The target was the (S)-ureidoglycine aminohydrolase cupin domain-containing protein from Mesangiospermae.

Target sequence: MASGSSNPDSMDTDPPGGLSIAVERNPPESRLQQLGVRSWPKWGCPPGKFPVKFDARQTCYLLKGKVRAHIKGSSECVEFGAGDLVVFPKGLSCTWDVVAAVDKYYKFDSS

Starting minibinder: QSALQRLLKRLKRIMERELGSKEAAEAMMDYVVEKMKENIPDLNDLEAVVQFFKDYMQGFAGIKLKISAYDQ

The two are predicted to dock like this:
């Protein structure tokens, strides 16, 4: 009896609704104003490699910097920098490879 | 060693715990201290120092810390 599946359409092994970093490149100022980005608290960090676990969803807008984020358990690397609007989902674990010092506005989203 | 220096050592240990790396924590704490100097008029206001650090950790990854200027 031959064993094996020739069915390539199984979606169960695709990313399991898993955690990813969403990047919107260079949104226009009208979108930033609609979201209220410039009233959010500010944050920054130096160059370096920083392990990060997000206990809550965070939306941020980078004014300066360049980051290569390596998602834990994945070969995926997401790059973002100045002018990007970025969303980190709750539960995400990654390592931030900060290539250029970061300056950003951020908003901590409720549950 | 001043009260500020004792507090900063405690905050650095918290950062080491959260980052899991002494080297990463040192780099980030050096940055944080420079930002405290730029944004806090009097660093002997230990409650302001603690609040700055709490805000910083929340902005980093949503980390909510229960710390006070007077805990050891």
């Amino acid at each position: 009896m031959a064993s094996g599946s020739s069915n390539p359409d199984s979606m169960d092994t695709d990313p399991p609704g898993g955690l990813s970093i969403a990047v919107e490149r260079n949104p226009p100022e009208s979108r930033l104003q609609q979201l209220g980005v410039r009233s959010w608290p500010k944050w920054g960090c130096p160059p370096g490699k920083f392990p990060v676990k997000f206990d809550a969803r965070q939306t941020c807008y980078l004014l300066k910097g360049k980051v290569r984020a390596h998602i834990k358990g994945s070969s995926e690397c997401v790059e973002f920098g100045a002018g990007d609007l970025v969303v980190f989902p709750k539960g995400l674990s990654c390592t931030w490879d900060v290539v250029a010092a970061v300056d950003k506005y951020y908003k901590f989203d409720s549950s | 060693q001043s009260a500020l220096q004792r507090l900063l050592k405690r905050l650095k240990r918290i950062m080491e715990r959260e980052l899991g790396s002494k080297e990463a924590a040192e780099a980030m704490m050096d940055y944080v201290v420079e930002k405290m100097k730029e944004n806090i008029p009097d660093l002997n206001d230990l409650e302001a120092v603690v609040q700055f650090f709490k805000d910083y950790m929340q902005g980093f990854a949503g980390i909510k810390l229960k710390i006070s200027a007077y805990d050891q």

Every structure and binding outcome here was a computed prediction, with no experimental measurement behind it.

The first design, the Tyr56His and Ala61Ser variant, was predicted to bind more tightly than the start and became the running best. In the binder's third helix, His56 still rested against the target's Trp43, though it lacked the tyrosine's hydrogen bond to the target's Gly44 backbone. Ser61 gave up alanine's contact with the target's Phe54, while the binder's Met28 reached the target's Cys45. Neither mutation could take the credit alone.

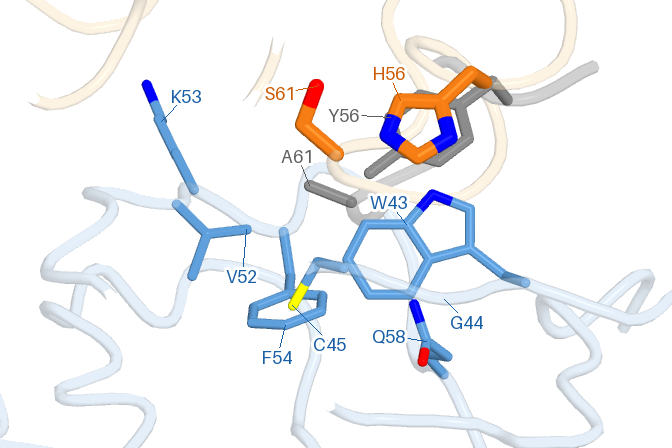
Tyr56His and Ala61Ser near the target's Trp43, Gly44 and Phe54, with old side chains gray, new ones orange and target residues blue. The close-ups each come from a single predicted structure, whose polar contacts are dashed; the text goes by what most predictions agree on, which may be fewer bonds.

Basically, Ala27Ile pushed predicted binding upward, and it was carried forward. In the binder's second helix, alanine had only grazed the target's Pro46 and Pro47, whereas isoleucine reached the target's Phe50. Covering that aromatic ring with a larger hydrophobic side chain probably helped. The binder's Tyr31 and Gly59 also gained hydrogen bonds to the target's Gly44 and Lys104, respectively.

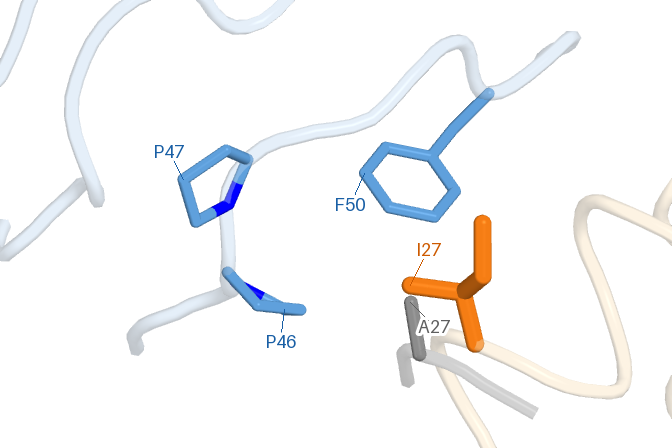
Ala27Ile beside the target's Pro46, Pro47 and Phe50.

Under Phe60Lys, modelled binding to the target was severely impaired. The phenylalanine, in the binder's third helix, had nestled among the target's Trp43, Phe50, Val52 and Trp96. Lysine hydrogen-bonded to the target's Pro51 backbone but let go of Phe50 and Trp96. A flexible, charged side chain was probably a poor match for such hydrophobic surroundings.

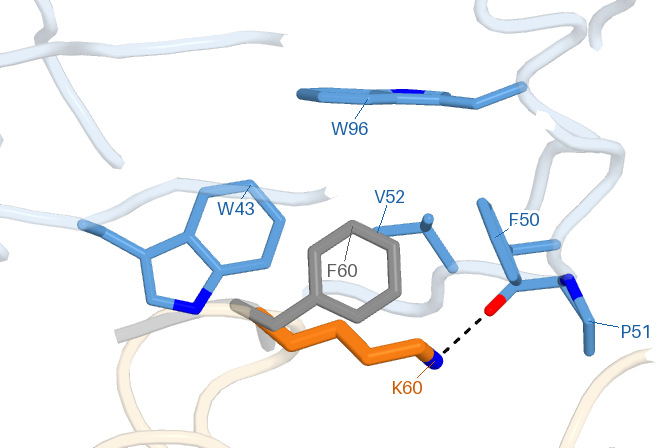
Phe60Lys among the target's Trp43, Phe50, Pro51, Val52 and Trp96.

With Ile63Ala in place, the running best was matched in predicted binding, and the mutation was not kept. Both side chains, in the loop after the binder's third helix, merely brushed the target's Asp55, so isoleucine's bulk seemed to contribute little.

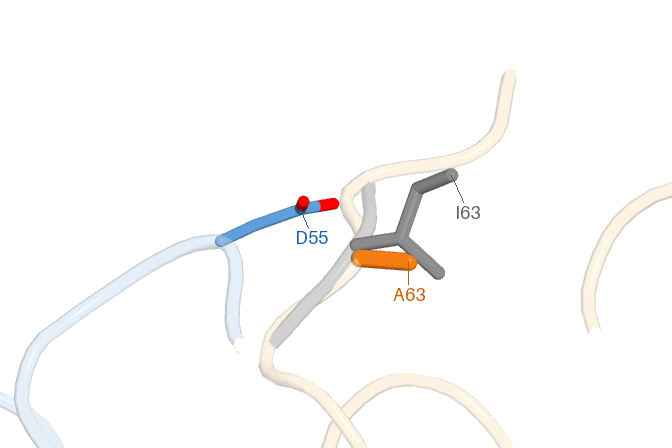
Ile63Ala beside the target's Asp55.

The Ala24Tyr and Phe60Tyr variant was expected to bind less tightly than the running best. In the binder's second helix, Tyr24 spread over the target's Pro46, Gly48 and Phe50, but the binder's Ile27 and Met28 lost their hold on Phe50, which suggested crowding. Tyr60 gained a hydrogen bond to the target's Pro51 backbone and lost the target's Trp96. Either mutation could have been responsible.

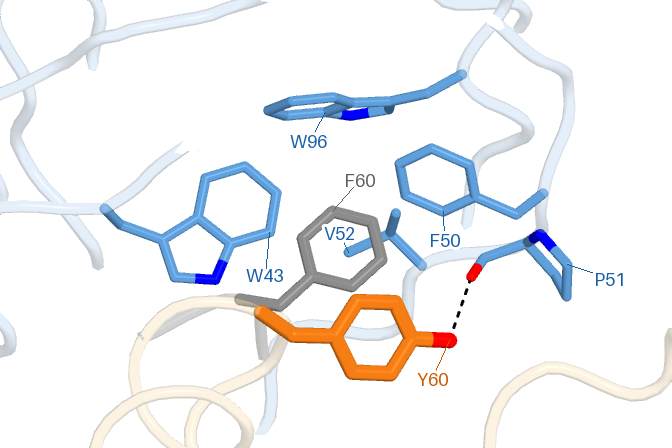
Phe60Tyr among the target's Trp43, Phe50, Pro51, Val52 and Trp96.

Together, Leu19Met and Ser61Ala pushed predicted binding downward. Met19, in the binder's first helix, reached the target's Phe50, where leucine had only skimmed the neighbouring Pro51. However, Ala61 lacked the backbone-to-backbone hydrogen bond that Ser61 made with the target's Asp55 in the running best, and the binder's Met28 came away from the target's Trp43. The added contact apparently did not offset such losses.

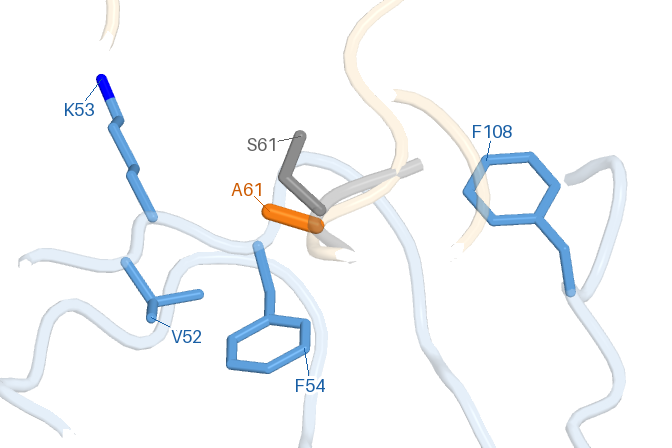
Ser61Ala near the target's Val52, Lys53, Phe54 and Phe108.

Binding under Phe60Tyr and Ser61Ala was predicted to be impaired. This time the binder's Ala61 kept the backbone bond to the target's Asp55. Tyr60 again bonded to the target's Pro51 backbone, while losing the target's Phe50 and Trp96. Satisfying the added hydroxyl may have drawn the ring out of its hydrophobic seat, although the pairing left the cause uncertain.

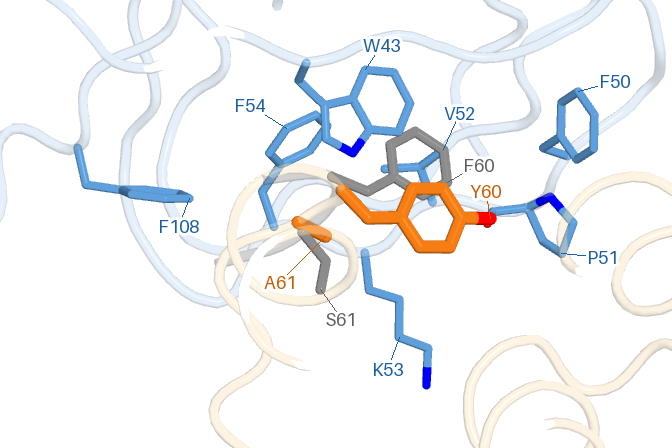
Phe60Tyr and Ser61Ala near the target's Trp43, Phe50, Pro51 and Val52.

If Ile27Leu and Gln58Tyr went in together, the running best was expected to be matched, and it stayed in place. Leucine met the target's Phe50 as isoleucine had. In the binder's third helix, Tyr58 lay against the target's Tyr106 and Phe108, where glutamine had scarcely reached Phe108. The hydrogen bonds to the target's Gly44 and Lys104 disappeared, however, so gains and losses may have cancelled.

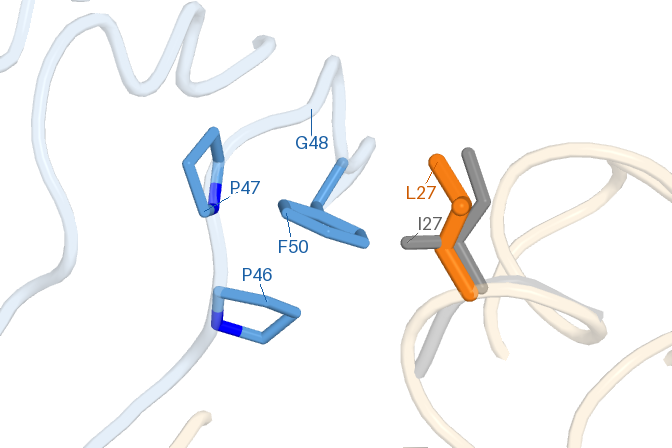
Ile27Leu beside the target's Pro46, Pro47, Gly48 and Phe50.

The Phe60Trp and Gly62Asn variant was predicted to bind less tightly than the running best. Tryptophan retained the target's Trp43, Phe50 and Val52 and bonded to its Pro51 backbone, but lost its Trp96. In the binder's loop, Asn62 settled against the target's Phe108, which glycine had hardly touched, while the binder's Ser61 traded its bond with the target's Asp55 for one with Lys53. The larger residues perhaps shifted this whole stretch.

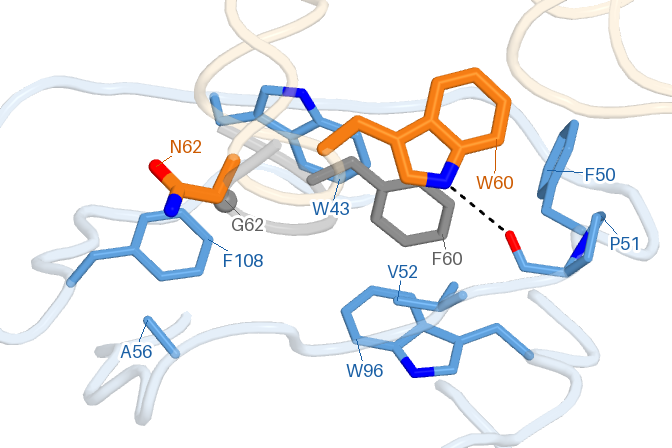
Phe60Trp and Gly62Asn near the target's Trp43, Phe50, Trp96 and Phe108.

Basically, Met28Trp with Ile63Asn drove computed binding sharply downward. In the binder's second helix, tryptophan met the same target residues as methionine, namely Trp43, Cys45 and Phe50, and Asn63 remained peripheral. Those contacts explained little. The binder's Phe60, though, lost the target's Phe50 and its backbone bond to the target's Gln58, so the bulky ring may have disturbed neighbouring packing.

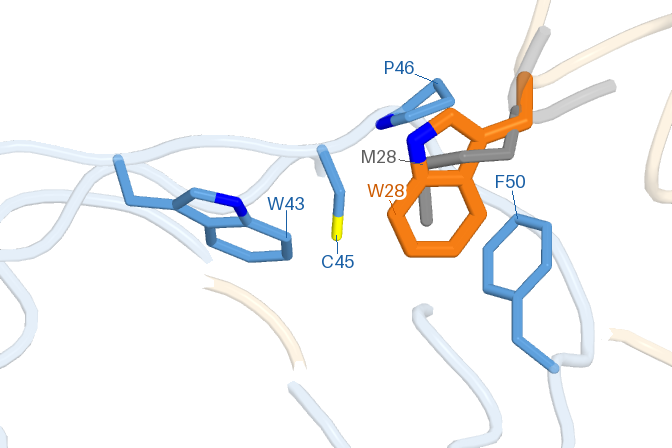
Met28Trp among the target's Trp43, Cys45, Pro46 and Phe50.

Under Ser61His and Ile63Arg, predicted binding was impaired. The binder's His61 preserved the backbone bond to the target's Asp55, and Arg63 formed a salt bridge with that same aspartate. Meanwhile, the binder's Met28 lost the target's Trp43, and the binder's Phe60 lost its bond to the target's Gln58. A salt bridge at the edge, competing with water, may have been worth less than those central contacts.

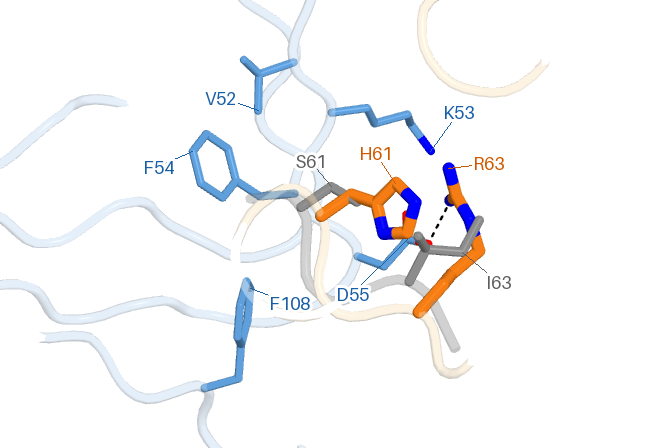
Ser61His and Ile63Arg near the target's Lys53, Phe54 and Asp55.

If Ser21Asp and Ser61Asp went ahead, the running best was predicted to be by far the better binder. In a binder loop, Ser21 had grazed the target's Pro51, and aspartate found no lasting partner. Asp61 leaned on the target's Val52 but lost the backbone bond to the target's Asp55. Repulsion between Asp61 and Asp55 was plausible, though neither mutation was tested alone.

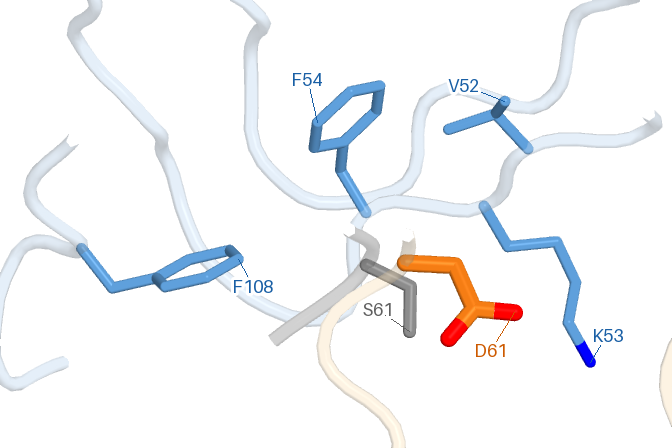
Ser61Asp near the target's Val52, Lys53, Phe54 and Phe108.

The Met28Ile and Phe60Leu variant was expected to bind much less tightly than the running best. The binder's Ile28 kept the target's Phe50 but no longer reached its Trp43 or Cys45. Leu60 held the target's Trp43 and Val52 while losing Phe50 and Trp96. Both replacements were hydrophobic, which suggested that reach and shape mattered too.

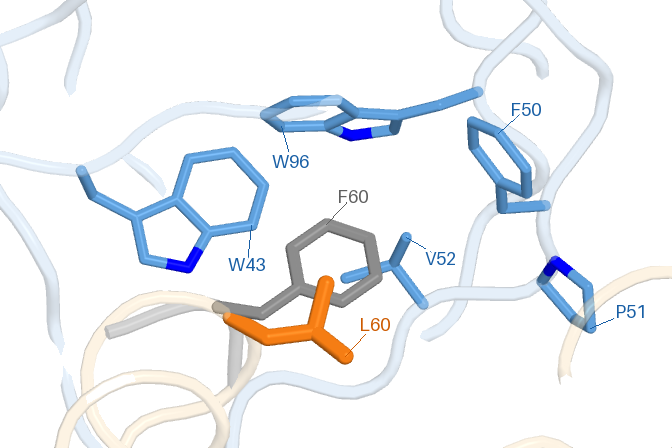
Phe60Leu among the target's Trp43, Phe50, Val52 and Trp96.

On its own, Tyr31Met pushed modelled binding steeply downward. The tyrosine, in the binder's second helix, had lain across the target's Gly44, Cys45 and Pro46 and hydrogen-bonded to the Gly44 backbone. Methionine kept Cys45 and Pro46 but lost Gly44 altogether. Because glycine leaves the backbone accessible, a flat ring tipped with a hydroxyl probably suited this patch especially well.

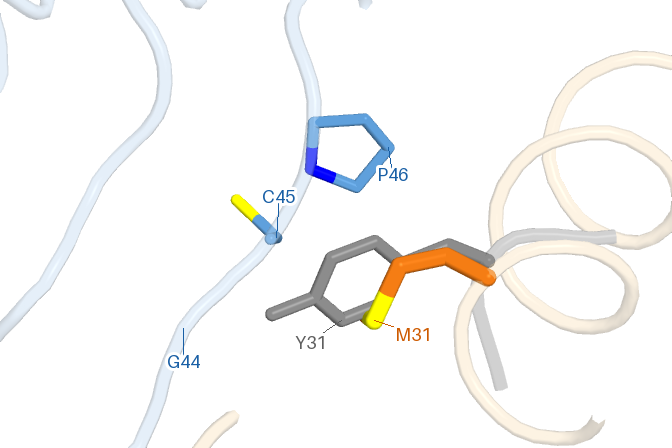
Tyr31Met beside the target's Gly44, Cys45 and Pro46.

Under His56Tyr and Ser61Ala, which restored the starting residues at both positions, computed binding was impaired. Tyrosine gave up a hydrogen bond that histidine's side chain made to the target's Trp43. It bonded instead to the target's Gly44 backbone, while the binder's Tyr31 lost its own bond there, so the tyrosines may have competed. Ala61 also lost the backbone bond to the target's Asp55, leaving the cause unresolved.

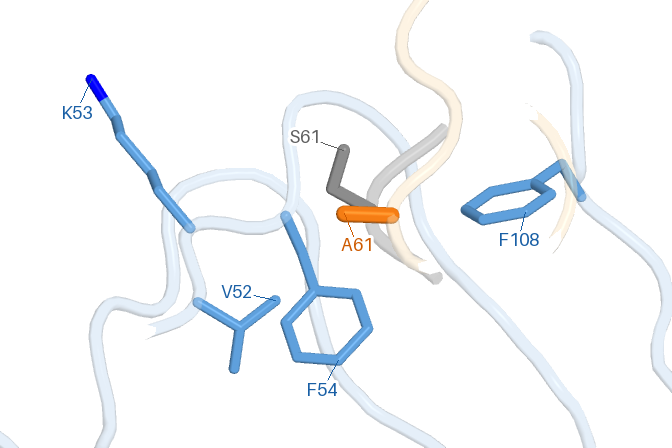
Ser61Ala near the target's Val52, Lys53, Phe54 and Phe108.

With Ala24Glu introduced, the running best remained much the better predicted binder. Glutamate still touched the target's Phe50 and added a hydrogen bond to its Lys49 backbone. Yet the binder's Met28 lost the target's Trp43, and the binder's Phe60 lost the target's Trp96 and Gln58. As with tyrosine at this position, a larger side chain seemed to unsettle the surrounding packing.

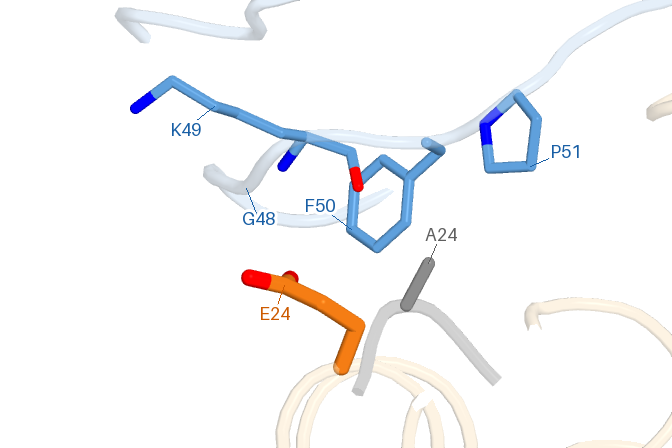
Ala24Glu beside the target's Gly48, Lys49, Phe50 and Pro51.

The Gln58Tyr and Ile63Ala variant was predicted to bind more tightly than the running best, and both mutations were kept. The binder's Tyr58 again lay against the target's Tyr106 and Phe108, but now the hydrogen bonds to the target's Gly44 and Lys104 survived. Ala63 only brushed the target's Asp55 and had been neutral alone, so the added aromatic packing was the likelier source of the gain.

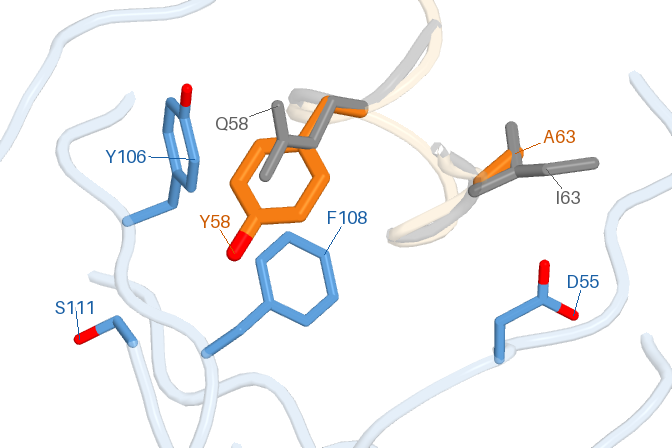
Gln58Tyr and Ile63Ala near the target's Asp55, Tyr106 and Phe108.

That design was the best overall. It carried Ala27Ile, Tyr56His, Gln58Tyr, Ala61Ser and Ile63Ala, had a confidently modelled interface, and was predicted to bind far better than the start.

Final sequence: QSALQRLLKRLKRIMERELGSKEAAEIMMDYVVEKMKENIPDLNDLEAVVQFFKDHMYGFSGAKLKISAYDQ

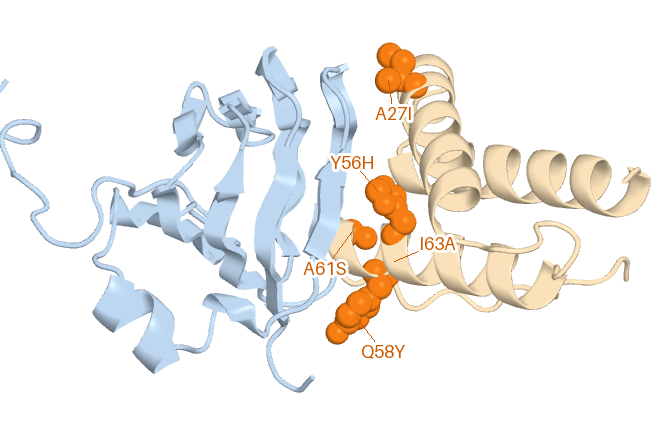
The final complex, with the target pale blue, the binder pale orange and side chains that differ from the start as orange spheres.

The predictions favored a binder that closely covered the target's hydrophobic strand surface around Trp43 and Phe50. On the binder, that meant phenylalanine at 60, flexible methionine at 28, a hydrophobic residue such as isoleucine at 27 and small alanine at 24. Around that core, they favored tyrosine at 31 for the target's Gly44 backbone, and tyrosine at 58 for the target's Tyr106 and Phe108. The binder's His56 and Ser61 were preferred as a pair, hydrogen-bonding to the target's Trp43 and Asp55, while alanine sufficed at 63.

The predictions went against designs that replaced the binder's Phe60, Met28 or Tyr31, enlarged its position 24 or put aspartate at 61, although several of these mutations were seen only in pairs. Above all, they favored adding contacts while leaving the core intact, since a new hydrogen bond or salt bridge repeatedly failed to make up for disturbed packing.